# Designing a minibinder for a cyclophilin-like domain

A tryptophan offers its broad ring at the binding site of this target, a cyclophilin-like domain-containing protein. Around it lie strands rich in acidic residues and a loop bearing prolines.

The target sequence is: MKQIMGATFLAAVLTLNLGGSALAQDRIVISSDWGKVTAELADNAAARALSAMLPLTIEMDDHLRQEKTGDLPAALPAAPRQRDFSAGTLGLWSAGDFVIYYREGRVPQPGIVILGQIQGDVSIFDRPGKLTIKVEKTR

The starting minibinder, 81 residues long, is: PSPEQAAKDESDRKRLLRLLIRMQYYLADPDDIKEDGGHIAVELQTIQEILALGIPILPEEQALAERVVARAKAALAALAQ

The predicted pose of the binder on its target:
């Protein structure tokens, strides 16, 4: 004599998994005298390491009327690189060469690590000169 | 030098080193040189302006800067032909 007992167990397992936070909120705020934007961080080892060192204050220089660039306090770990980028890309050149692109474009081999993407008005960075930014987690 | 001047000199040195490293990337691939000659020219000008400040840098950093400047000038001259 055998009874069917399987269905209830599967429902309980699925219920337990609904409590997990599978959607990590890897968002940051970048603020300066020129304005404030939010950005979403990428899902890679370098972006996670950047998040772990926040908050940061970074002095940025303008480069090629295409990006702001500055130094992180420590090198970030390796992550996949790509050559193309969009306006609003947060990038990493060498291990600590942090960039905010405010125009799209392409870099030479081996490319840059994508650290994240700005949500909002990137044009606040589109002017010459130095800029000090503060980078903070939203939560 | 004052703490303020020392901080500015260190900021300028870090900027110089970033630009030198990026220039090496541009100069490593002939296709990138051909595509990006205008960026190489502007970046070389910026490197030379920072060097003209006379900030303290290490002898190996000075040697790197001299090699990169020479390579960039040669690349631009080749593009003009």

All structures here are predictions, and each outcome is computed from them rather than measured.

Helix 1 of the binder crosses the target's acidic strands and reaches that tryptophan, W93. Helix 2 runs from the target's P108 loop to its H63 and L64. Each round mutates the parent, the best design so far, and mutations are carried forward only when the variant scores above it.

## Helix 1, the tryptophan and the acidic strands

What does Y25->V do, late in the binder's helix 1? It is predicted to be harmless, scoring about level with the parent, which stays. The tyrosine rests against the target's W93 and P110, while valine touches W93 and P108. A smaller nonpolar group apparently serves about as well as the ring.

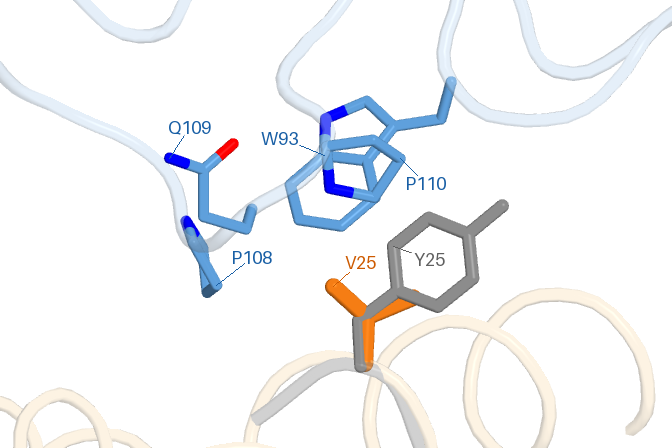
Y25->V, with the old side chain in gray, the new one in orange and the target's W93, P108, Q109 and P110 in blue. In every panel, a dashed line is a polar contact in that particular model; only those that persist from model to model count as bonds in the text.

How does R18->Q fare, in the middle of the same helix? It scores far below the parent. The arginine forms salt bridges with the target's D61 and D71 and lies against T69, G70 and D97. With glutamine, the binder cannot be placed reliably. Glutamine is shorter and neutral, so it probably cannot tie those carboxylates together.

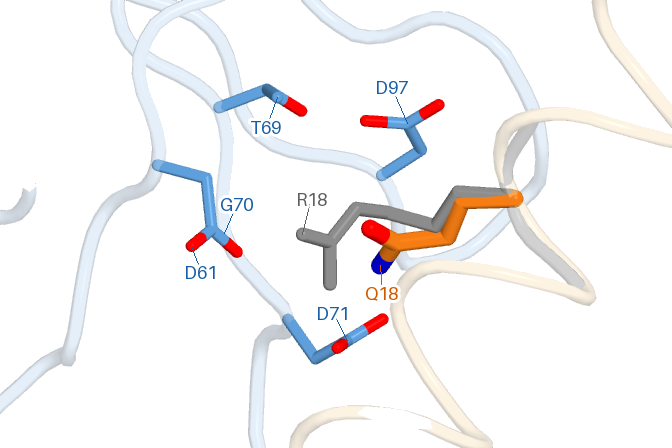
R18->Q, laid onto the parent's pose, with the target's D61, T69, G70, D71 and D97.

One turn along, what comes of R22->W? The mutation is predicted to be very harmful. The binder's R22 pairs with the target's E67 and D97, hydrogen bonds to T69 and leans on W93. The variant has no dependable modelled position. Tryptophan could offer ring contact, but it presumably leaves the acids without a positive partner.

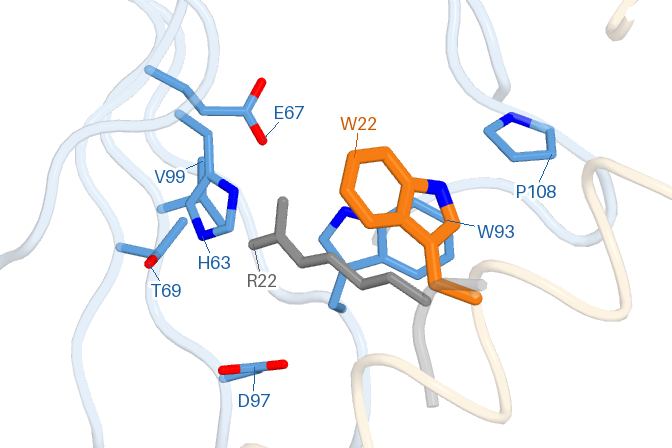
R22->W among target residues including E67, T69, W93 and D97.

What if helix 1 takes K14->E/Y25->I together? The pair scores far below the parent, and its placement on the target is uncertain. The binder's K14 lies against the target's D71, and Y25 against W93 and P110. Since valine is tolerated at 25, repulsion between the new glutamate and D71 is the likelier cause, although neither mutation is tested alone.

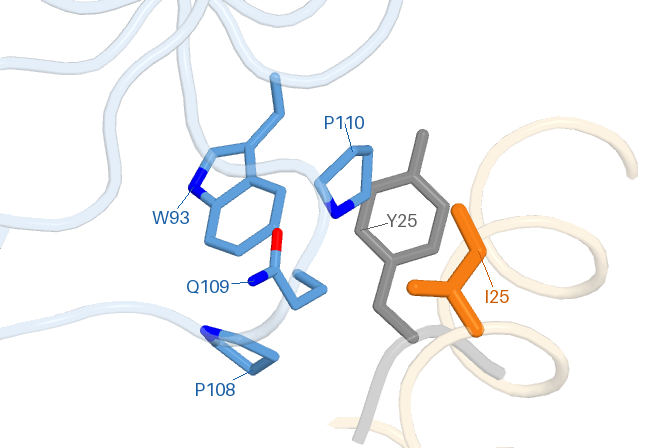
Y25->I beside the target's W93, P108, Q109 and P110.

And R18->K, which exchanges one positive side chain for another? It is predicted to be very harmful, with no convincing complex. Charge alone therefore seems insufficient. Arginine's flat guanidinium group donates hydrogen bonds in several directions, and lysine's compact amine probably cannot span the target's D61 and D71 in the same way.

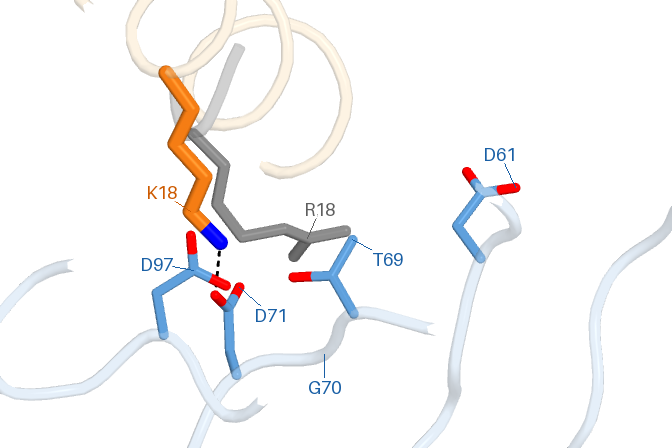
R18->K with the target's D61, T69, G70, D71 and D97.

## Both helices around the target's H63

On the binder's helix 2, what is the effect of E43->W? The variant scores below the parent. Glutamate sits against the target's H63 and hydrogen bonds to it, whereas tryptophan touches L64 instead. The large ring may be unable to settle beside the histidine.

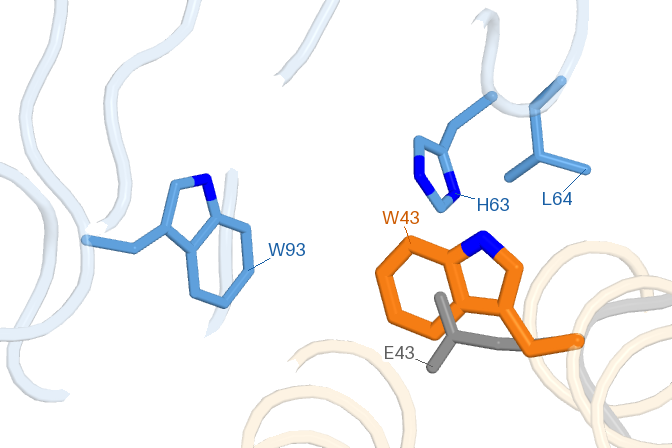
E43->W near the target's H63, L64 and W93.

How does E43->R compare with the parent? It is predicted to be harmful. Arginine keeps both the packing and the hydrogen bond with the target's H63, so the contacts do not explain the drop.

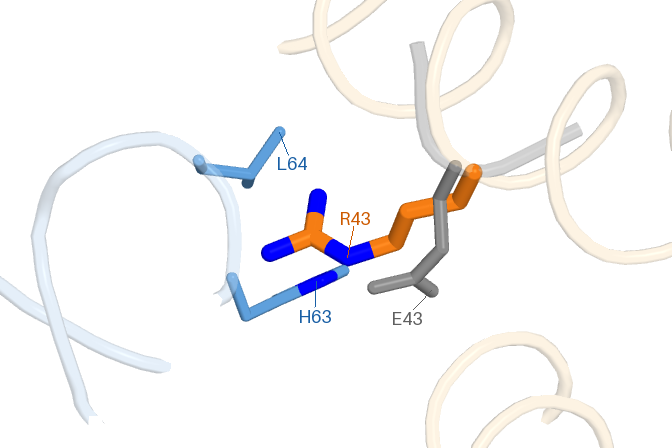
E43->R next to the target's H63 and L64.

Back on helix 1, what follows from R22->V? The design scores far below the parent, and no trustworthy arrangement emerges. Short, nonpolar valine cannot reproduce arginine's salt bridges to the target's E67 and D97 or its hydrogen bond to T69. With both a large and a small hydrophobic replacement faring badly, lost polar chemistry is a better explanation than size.

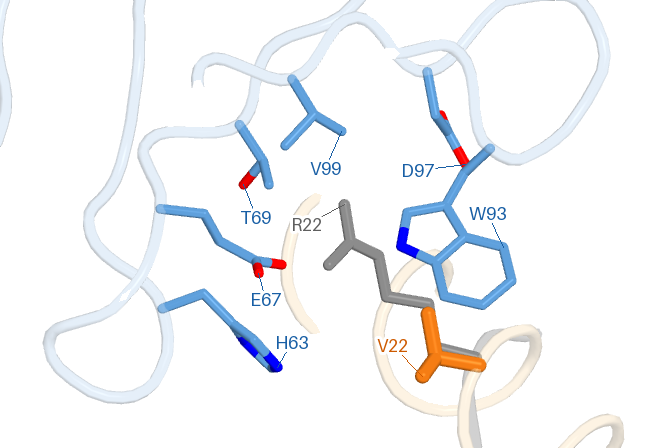
R22->V amid target residues including E67, T69, W93 and D97.

What happens with K14->R/E43->I, one mutation on each helix? The pair is predicted to be helpful and becomes the parent. R14 touches the target's D71 as lysine did, and I43 stays against H63 without the hydrogen bond. The binder's R22 now hydrogen bonds to H63, while its R15 comes near the target's K130, a like charge. Isoleucine may suit the face of the histidine ring, and arginine the acidic surface, but the credit cannot be divided.

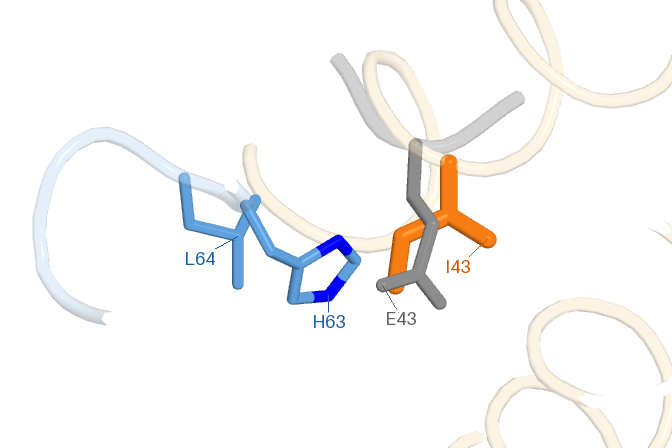
E43->I alongside the target's H63 and L64.

## The aspartates, L64 and W93

What does I21->R do on helix 1? It scores above the parent and is carried forward. Isoleucine only grazes the target's S94, whereas arginine reaches D71 to form a salt bridge, plausibly making better use of this acidic region. Other binder residues adjust: S11 hydrogen bonds to the target's K130, R14 pairs with E59, and R15 is no longer close to K130. The hydrogen bond to the target's T69 passes from R22 to R18.

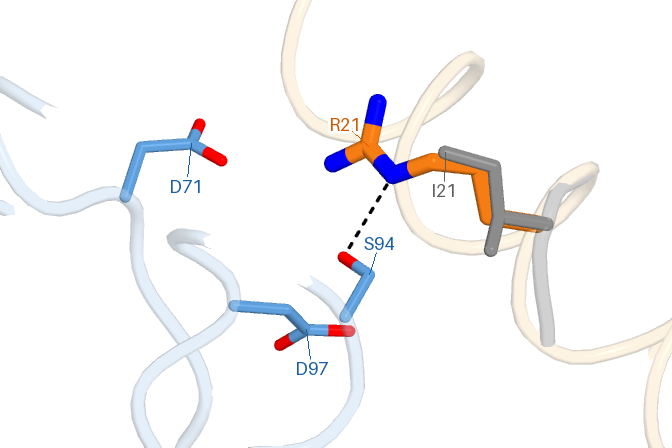
I21->R with the target's D71, S94 and D97.

How does helix 2 respond to H39->Y? The mutation is predicted to be very harmful. Either ring rests on the target's L64, but salt bridges disappear elsewhere, between binder R15 and target D61 and between binder E35 and target R83. The larger ring may nudge the whole binder, though the local contact leaves the loss unexplained.

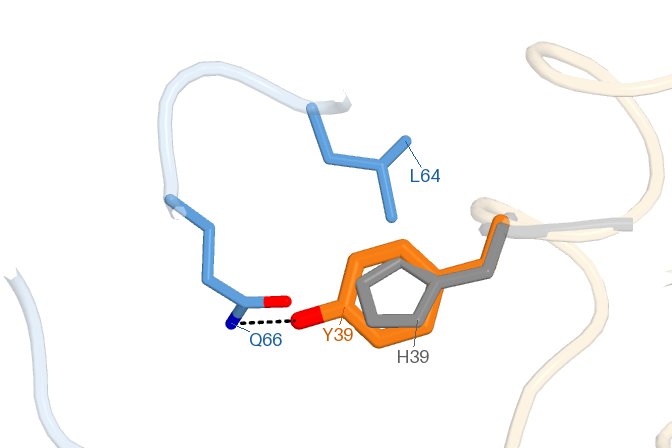
H39->Y beside the target's L64 and Q66.

Where does R18->Y/Y26->T, both on helix 1, leave the design? It scores far below the parent and cannot be modelled on the target with confidence. It gives up the arginine that bridges the target's D61 and D71, along with the ring that covers W93 and P108. The earlier rounds at 18 suggest that losing arginine would be enough, so threonine's own effect is unknown.

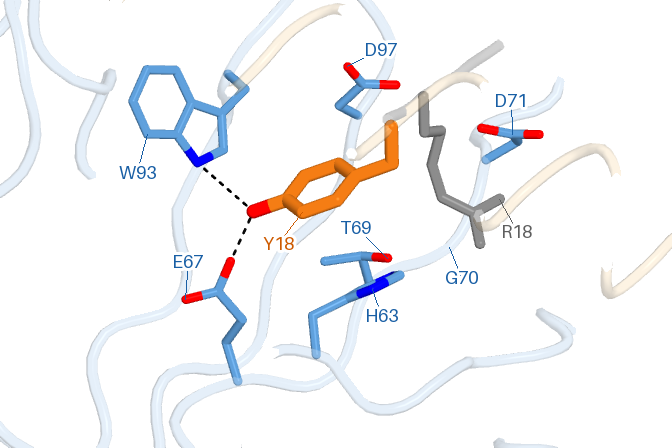
R18->Y among target residues including T69, G70, D71 and D97.

What about R15->K/Y26->W, which keeps each helix 1 residue in its chemical class? The combination is predicted to be very harmful. R15 has a salt bridge to the target's D61, which lysine scarcely reaches. Tryptophan at 26 retains the tyrosine's contact with the target's P108 but loses W93. The binder's S11 also loses its hydrogen bond to E59, and R18 its packing against G70 and D71. Helix 1 seems to sit less snugly, and either mutation could be responsible.

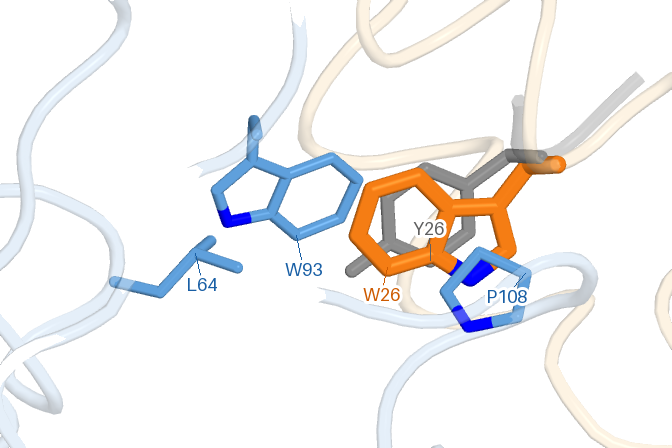
Y26->W near the target's L64, W93 and P108.

## The P108 loop and its neighbours

What is the result of D36->F on helix 2? It is predicted to be helpful, and the variant becomes the parent. Aspartate merely brushes the target's P108, while phenylalanine lies along R106, V107 and P108. Valine, proline and the stem of arginine all offer nonpolar surface, and burying it probably explains the gain. Meanwhile the target's D97 trades its salt bridge with the binder's R22 for one with R21, and loses contact with R18.

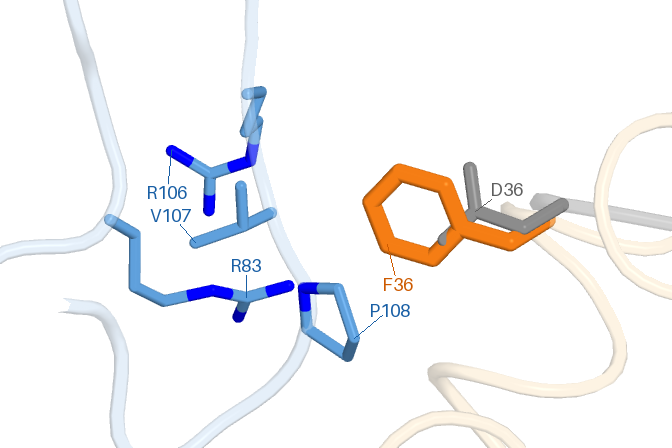
D36->F with the target's R83, R106, V107 and P108.

How does this parent take R22->W/Y26->M on helix 1? The variant scores below it. Tryptophan gives up arginine's salt bridge to the target's E67 and hydrogen bond to H63, and nestles against W93, V107 and P108. Methionine keeps the tyrosine's contact with P108 but not W93, and the binder's R14 gains a salt bridge to D71. The drop is milder than for R22->W earlier, perhaps because R21 now serves D97, although the other differences prevent a clean comparison.

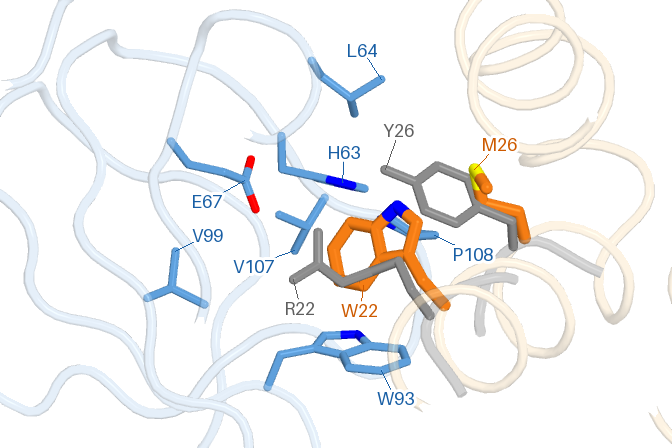
R22->W/Y26->M among target residues including H63, E67, W93, V107 and P108.

What does L19->V/F36->V bring, with a valine on each helix? It scores far below the parent. V19 settles against the target's H63, which leucine hardly meets, but V36 makes no lasting contact where phenylalanine covered R106, V107 and P108. The target's D97 switches back from the binder's R21 to R22, and R22 loses its hydrogen bond to H63. Uncovering the loop is a plausible cause, though position 19 may contribute.

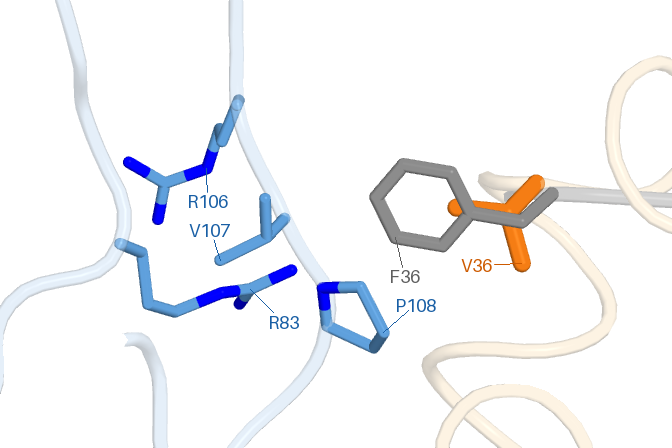
F36->V beside the target's R83, R106, V107 and P108.

## The whole interface

The best design carries K14->R/I21->R/D36->F/E43->I. It scores far above the start, and its interface is predicted with confidence.

Its sequence is: PSPEQAAKDESDRRRLLRLLRRMQYYLADPDDIKEFGGHIAVILQTIQEILALGIPILPEEQALAERVVARAKAALAALAQ

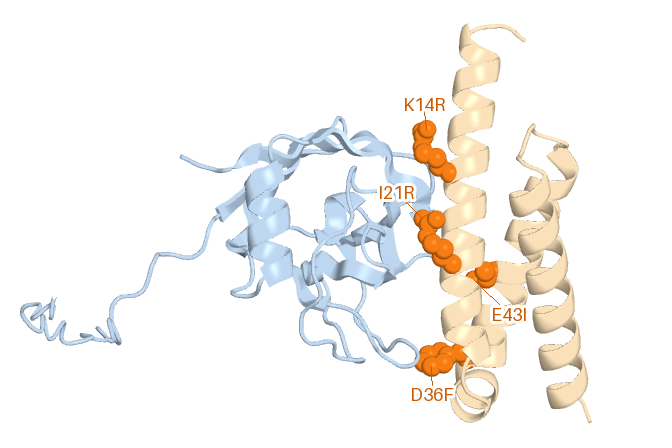
The final complex, with the target in pale blue, the binder in pale orange and the side chains that differ from the start as orange spheres.

The predictions favor a binder that lays arginines along the target's acidic strands. The clearest case is R18, which bridges the target's D61 and D71 and for which even lysine is a poor substitute. R22 engages the target's E67, H63 and W93, and R21 pairs with D71 and D97. R14 and R15 lie by the target's E59 and D61, though these positions change only in paired mutations.

Toward the target's W93 and P108 loop, the predictions favor nonpolar cover: phenylalanine at binder position 36, probably tyrosine at 26, and either tyrosine or valine at 25. The binder's D32 and E35 add salt bridges to the target's R83 in the model, but are never varied. By the target's H63 and L64, the best design keeps histidine at 39 and has isoleucine at 43, whose separate value is unknown.

The predictions argue against replacing R18 or R22, enlarging 39 to tyrosine, or putting tryptophan or arginine at 43. On the less direct evidence of paired mutations, they also disfavor an acid at 14 and a small side chain in place of F36.